# Designing a minibinder for an ABM domain-containing protein

The target is an ABM domain-containing protein from an Acidobacteriota bacterium.

Target sequence: MPIYQTGGYRVKPDAVEKVKQAIQVFVKYVQENEPGTKMYLAWQEKSDPTRFNHLFIFENEAAQARHGGSAAVKQFESVYSPELAGGEVVFTDYEMIAGKPTEQQWLKKAASGS

Starting binder: DKFTRERYEYAIKESIKVANKIKSLEASGEMTPEKRETLQSRLDALENYIIDYEAYRVENGIKKPRHL

Predicted starting complex, target first:
Amino acid sequence: MPIYQTGGYRVKPDAVEKVKQAIQVFVKYVQENEPGTKMYLAWQEKSDPTRFNHLFIFENEAAQARHGGSAAVKQFESVYSPELAGGEVVFTDYEMIAGKPTEQQWLKKAASGS
Amino acid sequence: DKFTRERYEYAIKESIKVANKIKSLEASGEMTPEKRETLQSRLDALENYIIDYEAYRVENGIKKPRHL
């Protein structure tokens, strides 16, 4: 039912700032337009600033499909895909074991962000 | 055929449109209980189709595209 994923990747050193700006633009779209995306975090590794990891939670498969079908995600992909340096994005799916907030609290927090 | 790529892609695009319409009407103060019920029922049906399509995909070993 809820979908928990990460996406990890590296970019070319000269593209780091461009990709960071594109992330900010894309995440703002998610914040404003995707109430079914319950969490979206993008992190840059402190020890290697060319490496990024995104963690995101969709409330269900429909929310995931709407995210993947958006013009915004295609625009974001057009910016970072040519800049990948260490291969394709590595996507990993997870089951939640435990969390703070709990899964139930995450789903209820739709009122706070969407 | 109930589960086709074309119907799936339509359901996604249409669900985005309907969700945006609900957001727009709420923001402008033009939402009514009747409009909300109609639009929400349509959105629910589109979302149910998408969820059913994803179950069909899993049952048949069809890969799902993944996106950041």
């Amino acid at each position: 039912m809820p979908i928990y994923q990460t996406g990890g990747y590296r970019v070319k050193p000269d593209a780091v700032e461009k990709v960071k700006q594109a992330i900010q633009v894309f995440v703002k779209y998610v914040q404003e337009n995707e109430p079914g995306t319950k969490m979206y975090l993008a992190w840059q590794e402190k020890s290697d600033p060319t490496r990024f990891n995104h963690l995101f939670i969709f409330e269900n498969e429909a929310a995931q499909a709407r995210h993947g079908g958006s013009a915004a995600v295609k625009q974001f992909e057009s910016v970072y895909s040519p800049e990948l340096a260490g291969g394709e994005v590595v996507f990993t799916d997870y089951e939640m074991i435990a969390g703070k907030p709990t899964e139930q609290q995450w789903l209820k927090k739709a009122a706070s962000g969407s | 055929d109930k589960f086709t790529r074309e119907r799936y892609e339509y359901a996604i695009k249409e669900s985005i449109k309907v969700a945006n319409k609900i957001k727009s009407l709420e923001a402008s103060g033009e939402m009514t209980p009747e409009k909300r019920e109609t639009l929400q029922s349509r959105l629910d049906a589109l979302e149910n189709y998408i969820i059913d399509y994803e179950a069909y995909r899993v049952e048949n070993g069809i890969k799902k595209p993944r996106h950041l």

All structures and outcomes here are computed predictions, not laboratory measurements.

## The binder's C-terminal tail and its helices

With the starting binder as the reference, the first design makes I16→M/H67→R, and predicted affinity is lower. In the tail, R67 stays against target G68 and V73 and turns a hydrogen bond to target E77 into a salt bridge. In helix 1, M16 still rests on target R66, but binder S15 loses that contact and binder K23 loses its hydrogen bond to target N33. These losses may outweigh the new charge pair, though neither mutation can be blamed individually.

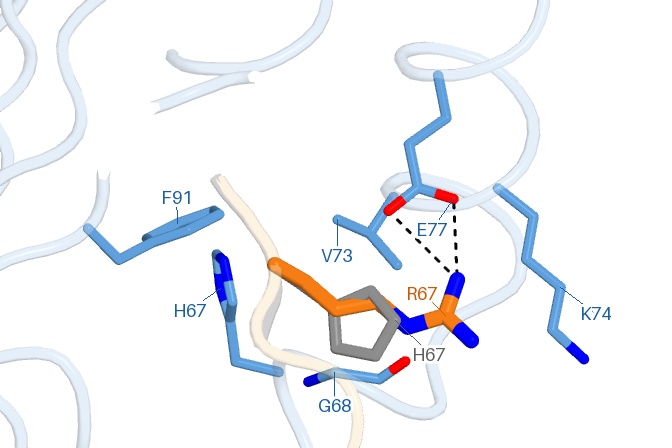
H67→R near target G68, V73 and E77, with the old side chain gray, the new one orange and target residues blue. Dashes in these pictures mark polar contacts in a single prediction; the text follows the consensus of the predictions, so the two can differ.

R66→K, in the binder's tail, leaves predicted affinity about the same. Lysine keeps arginine's contact with target F91 and adds a salt bridge to target D93. Exposed charge pairs compete with water, which may explain why this one adds so little. The reference stays.

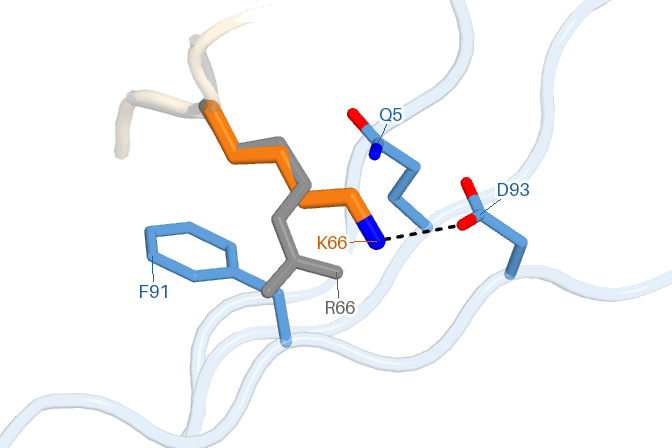
Binder R66→K beside target Q5, F91 and D93.

A19→G/L68→F is predicted to destabilize the complex. L68, the binder's last residue, sits in a largely hydrophobic pocket formed by target G7, Y9, H54, F76, Y80, V89 and F91, while its backbone hydrogen-bonds to target Y40 and H67. Phenylalanine keeps all this and also reaches target F26. G19, like alanine, only grazes target R66. The ring may crowd the pocket, or glycine may loosen helix 1.

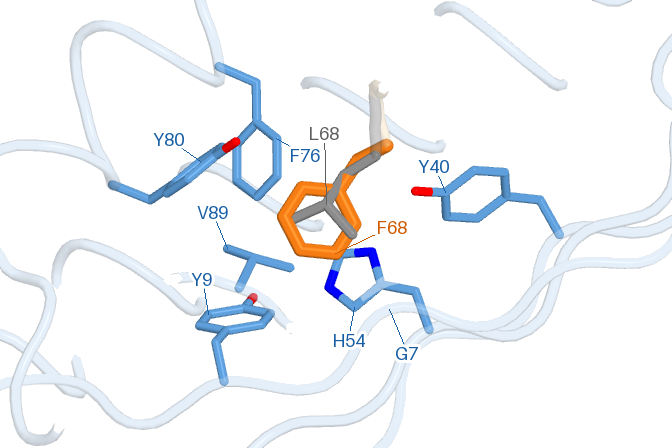
L68→F among target Y9, H54, F76, Y80 and V89.

With L68→Y alone, predicted affinity is far lower. The binder can no longer be placed reliably, so the new contacts are unknown. A pocket that accommodates leucine plausibly has trouble with a larger ring, especially one whose hydroxyl needs a polar partner.

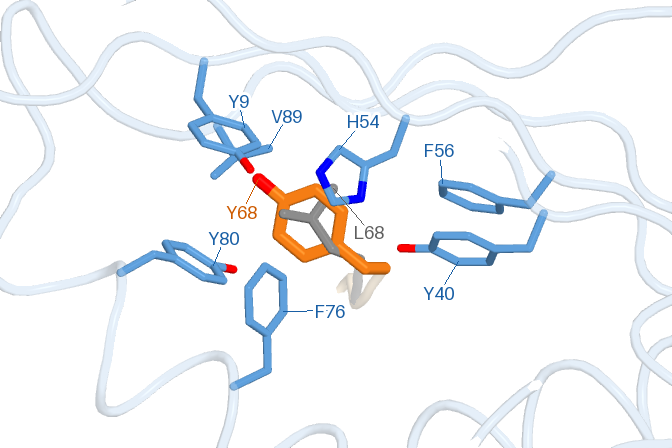
L68→Y surrounded by target Y9, Y40, H54, F56, F76 and Y80.

Predicted affinity is lower for I12→V/L68→F. The smaller V12 in helix 1 still meets target A65, and F68 again adds F26 to the pocket contacts. Both phenylalanine designs fall behind, suggesting that leucine fits better, although each carries a second mutation that could be responsible.

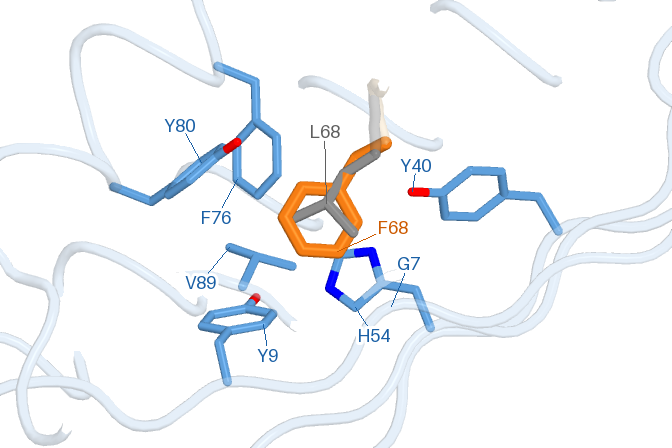
L68→F with target G7, Y9, F76, Y80 and V89.

I51→Y/H67→M is predicted to destabilize the complex greatly, and no dependable binding mode emerges. In the reference, I51 in helix 2 only brushes target N60, E61 and A62, while binder H67 hydrogen-bonds to target E77. Methionine cannot replace that bond, and tyrosine adds bulk at the interface edge. Either could matter.

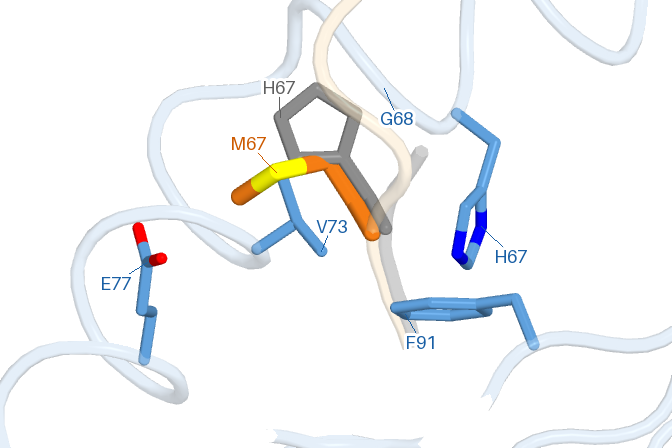
Binder H67→M near target G68, V73 and E77.

For K64→V, also in the tail, predicted affinity drops sharply. Lysine hydrogen-bonds to target Q64, which short, nonpolar valine cannot do. The new binder's placement is uncertain, but losing this link may unsettle the stretch that leads L68 to its pocket.

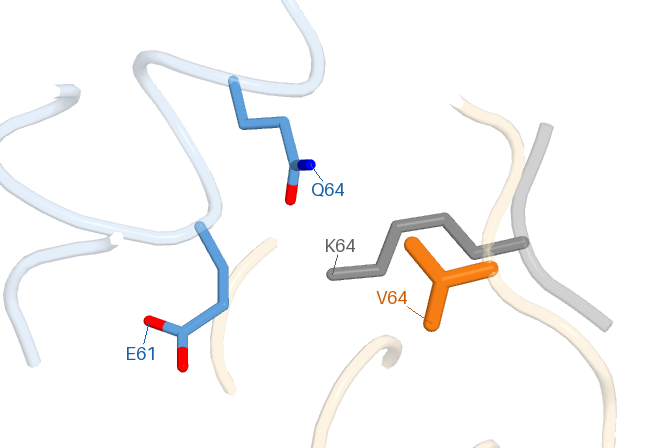
K64→V next to target E61 and Q64.

## The helices facing target A62, A65 and R66

E47→I gives much lower predicted affinity. In helix 2 of the reference, E47 lies against target A62 and forms a salt bridge with target R66. Isoleucine offers hydrophobic surface but no charge, and leaves the docking unresolved. Since this mutation comes alone, it is good evidence that glutamate matters here, probably as the arginine's partner.

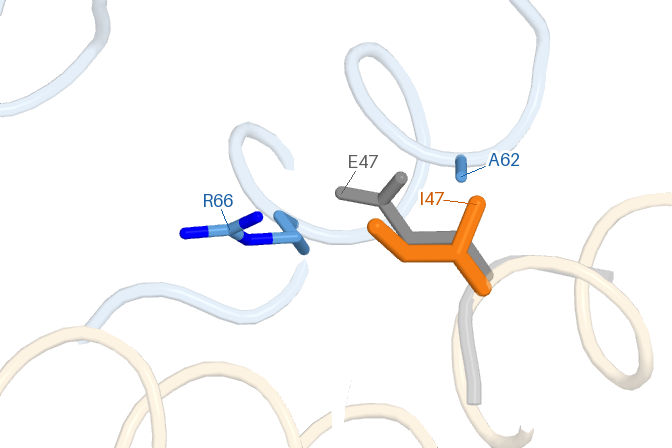
E47→I facing target A62 and R66.

A large destabilization is predicted for A19→N/E47→W. Tryptophan removes the acid opposite target R66 and brings a bulky ring to the spot beside A62. Asparagine, less suited to helices than alanine, replaces a residue that hardly reaches the target. Without a trustworthy structure, their shares are unclear.

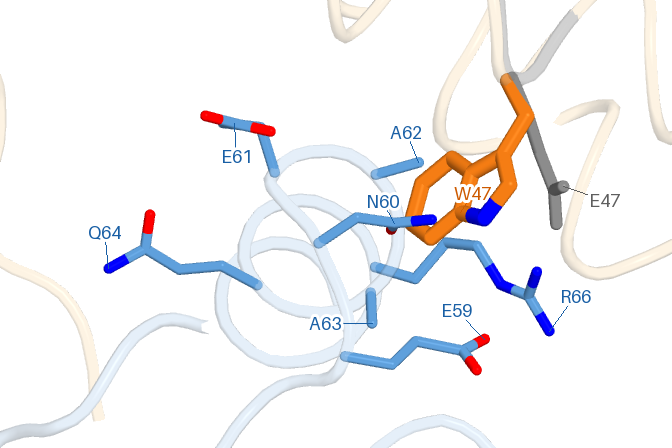
E47→W laid onto the reference's pose, near target E59, A62 and R66.

I16→V lowers predicted affinity. Valine still contacts target R66, but the neighboring binder S15 no longer does. Arginine's long stem offers a surface for hydrophobic packing, and removing a single carbon from its partner may make that fit less snug.

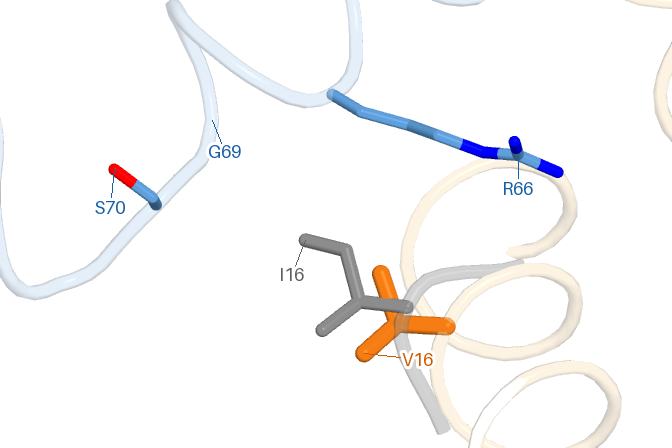
I16→V beside target R66, G69 and S70.

The larger substitution I16→F is also predicted to destabilize the complex. The ring touches target R66 and extends to S70, yet binder S15 again loses its contact with R66. Methionine, valine and phenylalanine all come with this loss, suggesting that isoleucine's particular shape seats helix 1 best.

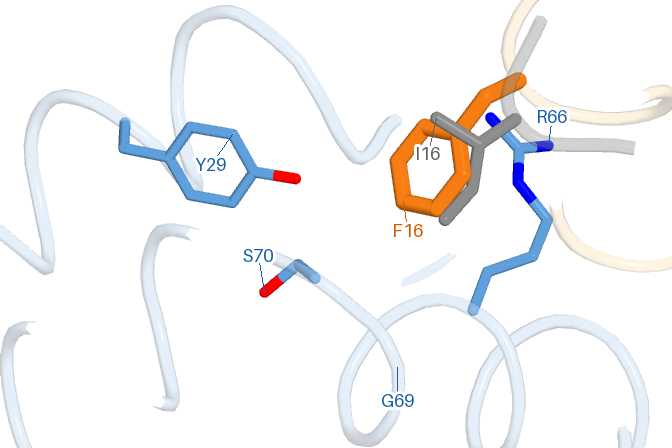
I16→F near target Y29, R66, G69 and S70.

Predicted affinity is far lower with N20→V/E47→I, and the binder's position becomes uncertain. N20, in helix 1, has no consistent target contact in the reference. E47→I, which removes the salt bridge to target R66, caused a large drop by itself, so this design says little about valine except that it offers no rescue.

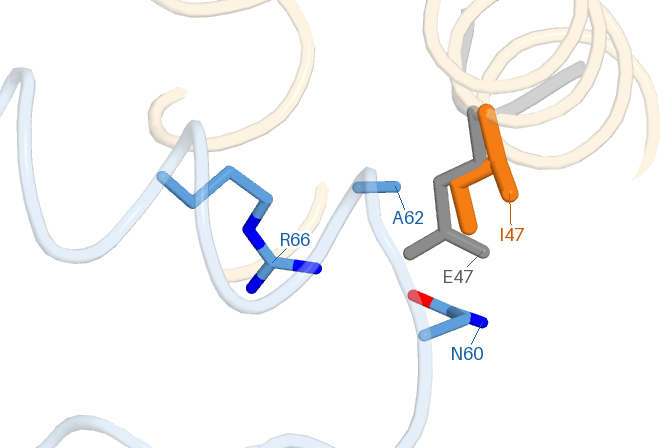
E47→I with target N60, A62 and R66.

I12→W/E47→V is predicted to destabilize the complex severely, with no reliable arrangement to inspect. Tryptophan may be too large where isoleucine lies against target A65. Valine, like the other replacements for E47, cannot pair with the charge of target R66, and that loss alone might explain the result.

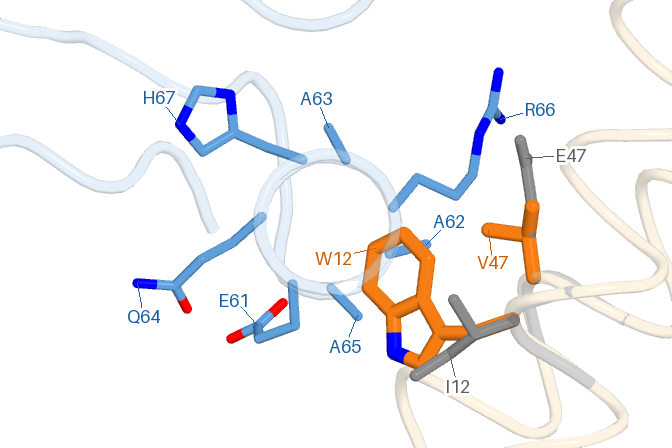
I12→W/E47→V laid onto the reference's pose, alongside target A62, A65 and R66.

With Y8→F, predicted affinity is lower. Tyrosine, early in helix 1, only skims target A65, whereas phenylalanine settles against it. The contacts do not explain why removing the hydroxyl hurts.

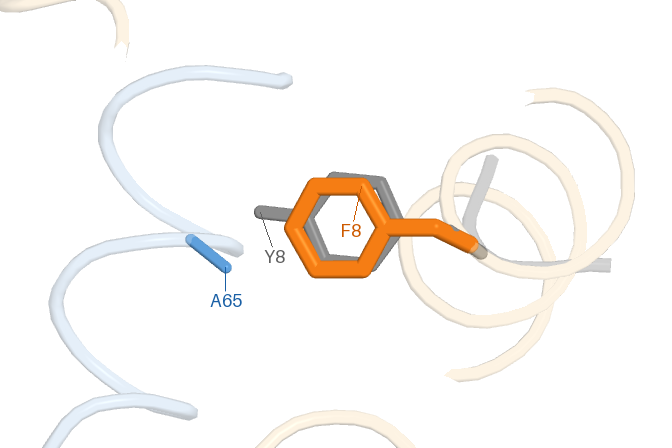
Y8→F beside target A65.

## Helix 1, the tail and the target surface from A62 to E77

I16→Q/H67→Q brings a steep fall in predicted affinity and no clear binding mode. Glutamine puts a polar amide where isoleucine lay along target R66. In the tail, it could in principle still hydrogen-bond to target E77, but lacks histidine's flat ring for resting on target G68 and V73. The two effects cannot be separated.

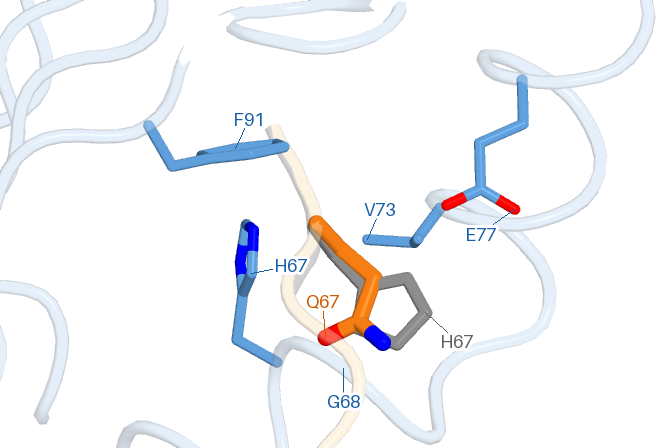
Binder H67→Q near target G68, V73 and E77.

A19→L is predicted to stabilize the complex. Where alanine scarcely reached target R66, leucine packs against target A71 and A72, and the binder shifts. Binder I12 and I16 leave target A65 and R66 for K74, while binder S15 moves from R66 to A71. Leucine suits a helix and probably buries hydrophobic surface that alanine could not, though the whole rearrangement may contribute. This design becomes the reference.

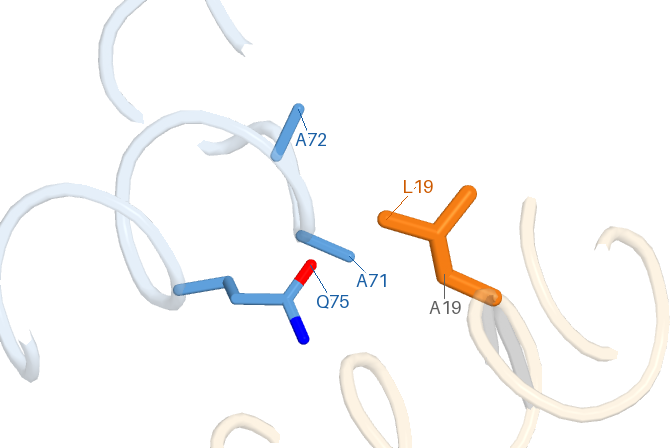
A19→L near target A71, A72 and Q75, with the old binder laid onto the new pose.

Added to that reference, N20→S/I50→L raises predicted affinity. N20 had gained a hydrogen bond to target Q75 in the shifted arrangement, while S20 has no lasting contact. In helix 2, I50 lay on target G69, and L50 instead covers A62 and A65.

The binder moves again: Y8 meets target A65, I12 meets A65 and G69, and helix 1 gives up its contacts with A71 and K74. L19 now lies against target P35 and R66. Closer packing over the small alanines may outweigh the lost hydrogen bond, but neither mutation is tested alone. Both are kept.

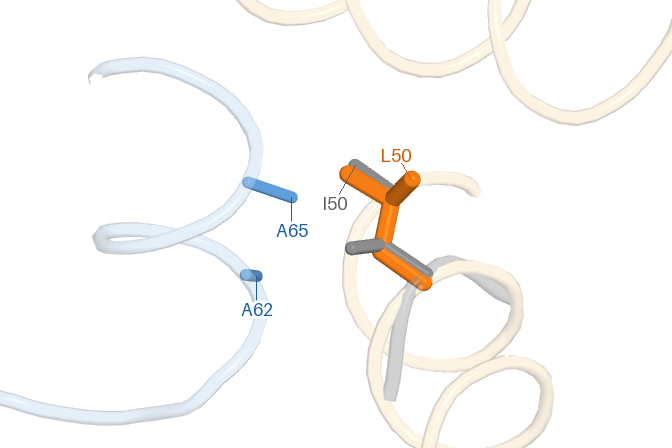
I50→L against target A62 and A65, with the old binder laid onto the new pose.

## The whole interface

The best design carries A19→L/N20→S/I50→L. Its interface is modelled with confidence, and its predicted affinity is far higher than the starting binder's.

Final binder: DKFTRERYEYAIKESIKVLSKIKSLEASGEMTPEKRETLQSRLDALENYLIDYEAYRVENGIKKPRHL

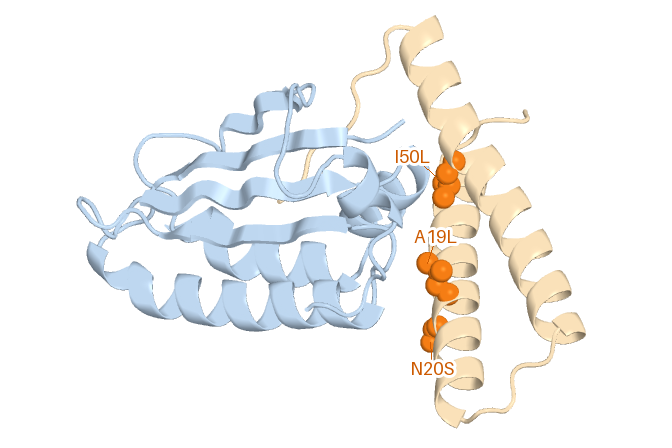
The final complex, with the target pale blue, the binder pale orange and the mutated side chains as orange spheres.

The predictions favor a tail ending in L68, with its side chain in the pocket around target Y9, F76, Y80, V89 and F91 and its backbone bonded to target Y40 and H67. Tyrosine fares badly there, and phenylalanine appears only in designs that fall behind. Binder K64 supplies a hydrogen bond to target Q64, and binder H67 one to E77, although H67 is never changed alone. Binder position 66, against target F91, accepts arginine or lysine.

On the helices, they favor an acid, E47, opposite target R66, and medium-sized aliphatic residues around it: I16 and L19 along that arginine, and I12 and L50 over the flat surface of target A62, A65 and G69. Tyrosine is preferred to phenylalanine at binder position 8. Binder K23 and E54 complete the final interface at target E32 and E61, but are untested.

The changes to avoid are hydrophobic replacements for E47 or K64, a smaller or bulkier residue in place of I16, and aromatic rings in the tail's pocket. An extra contact or salt bridge does not by itself promise higher predicted affinity.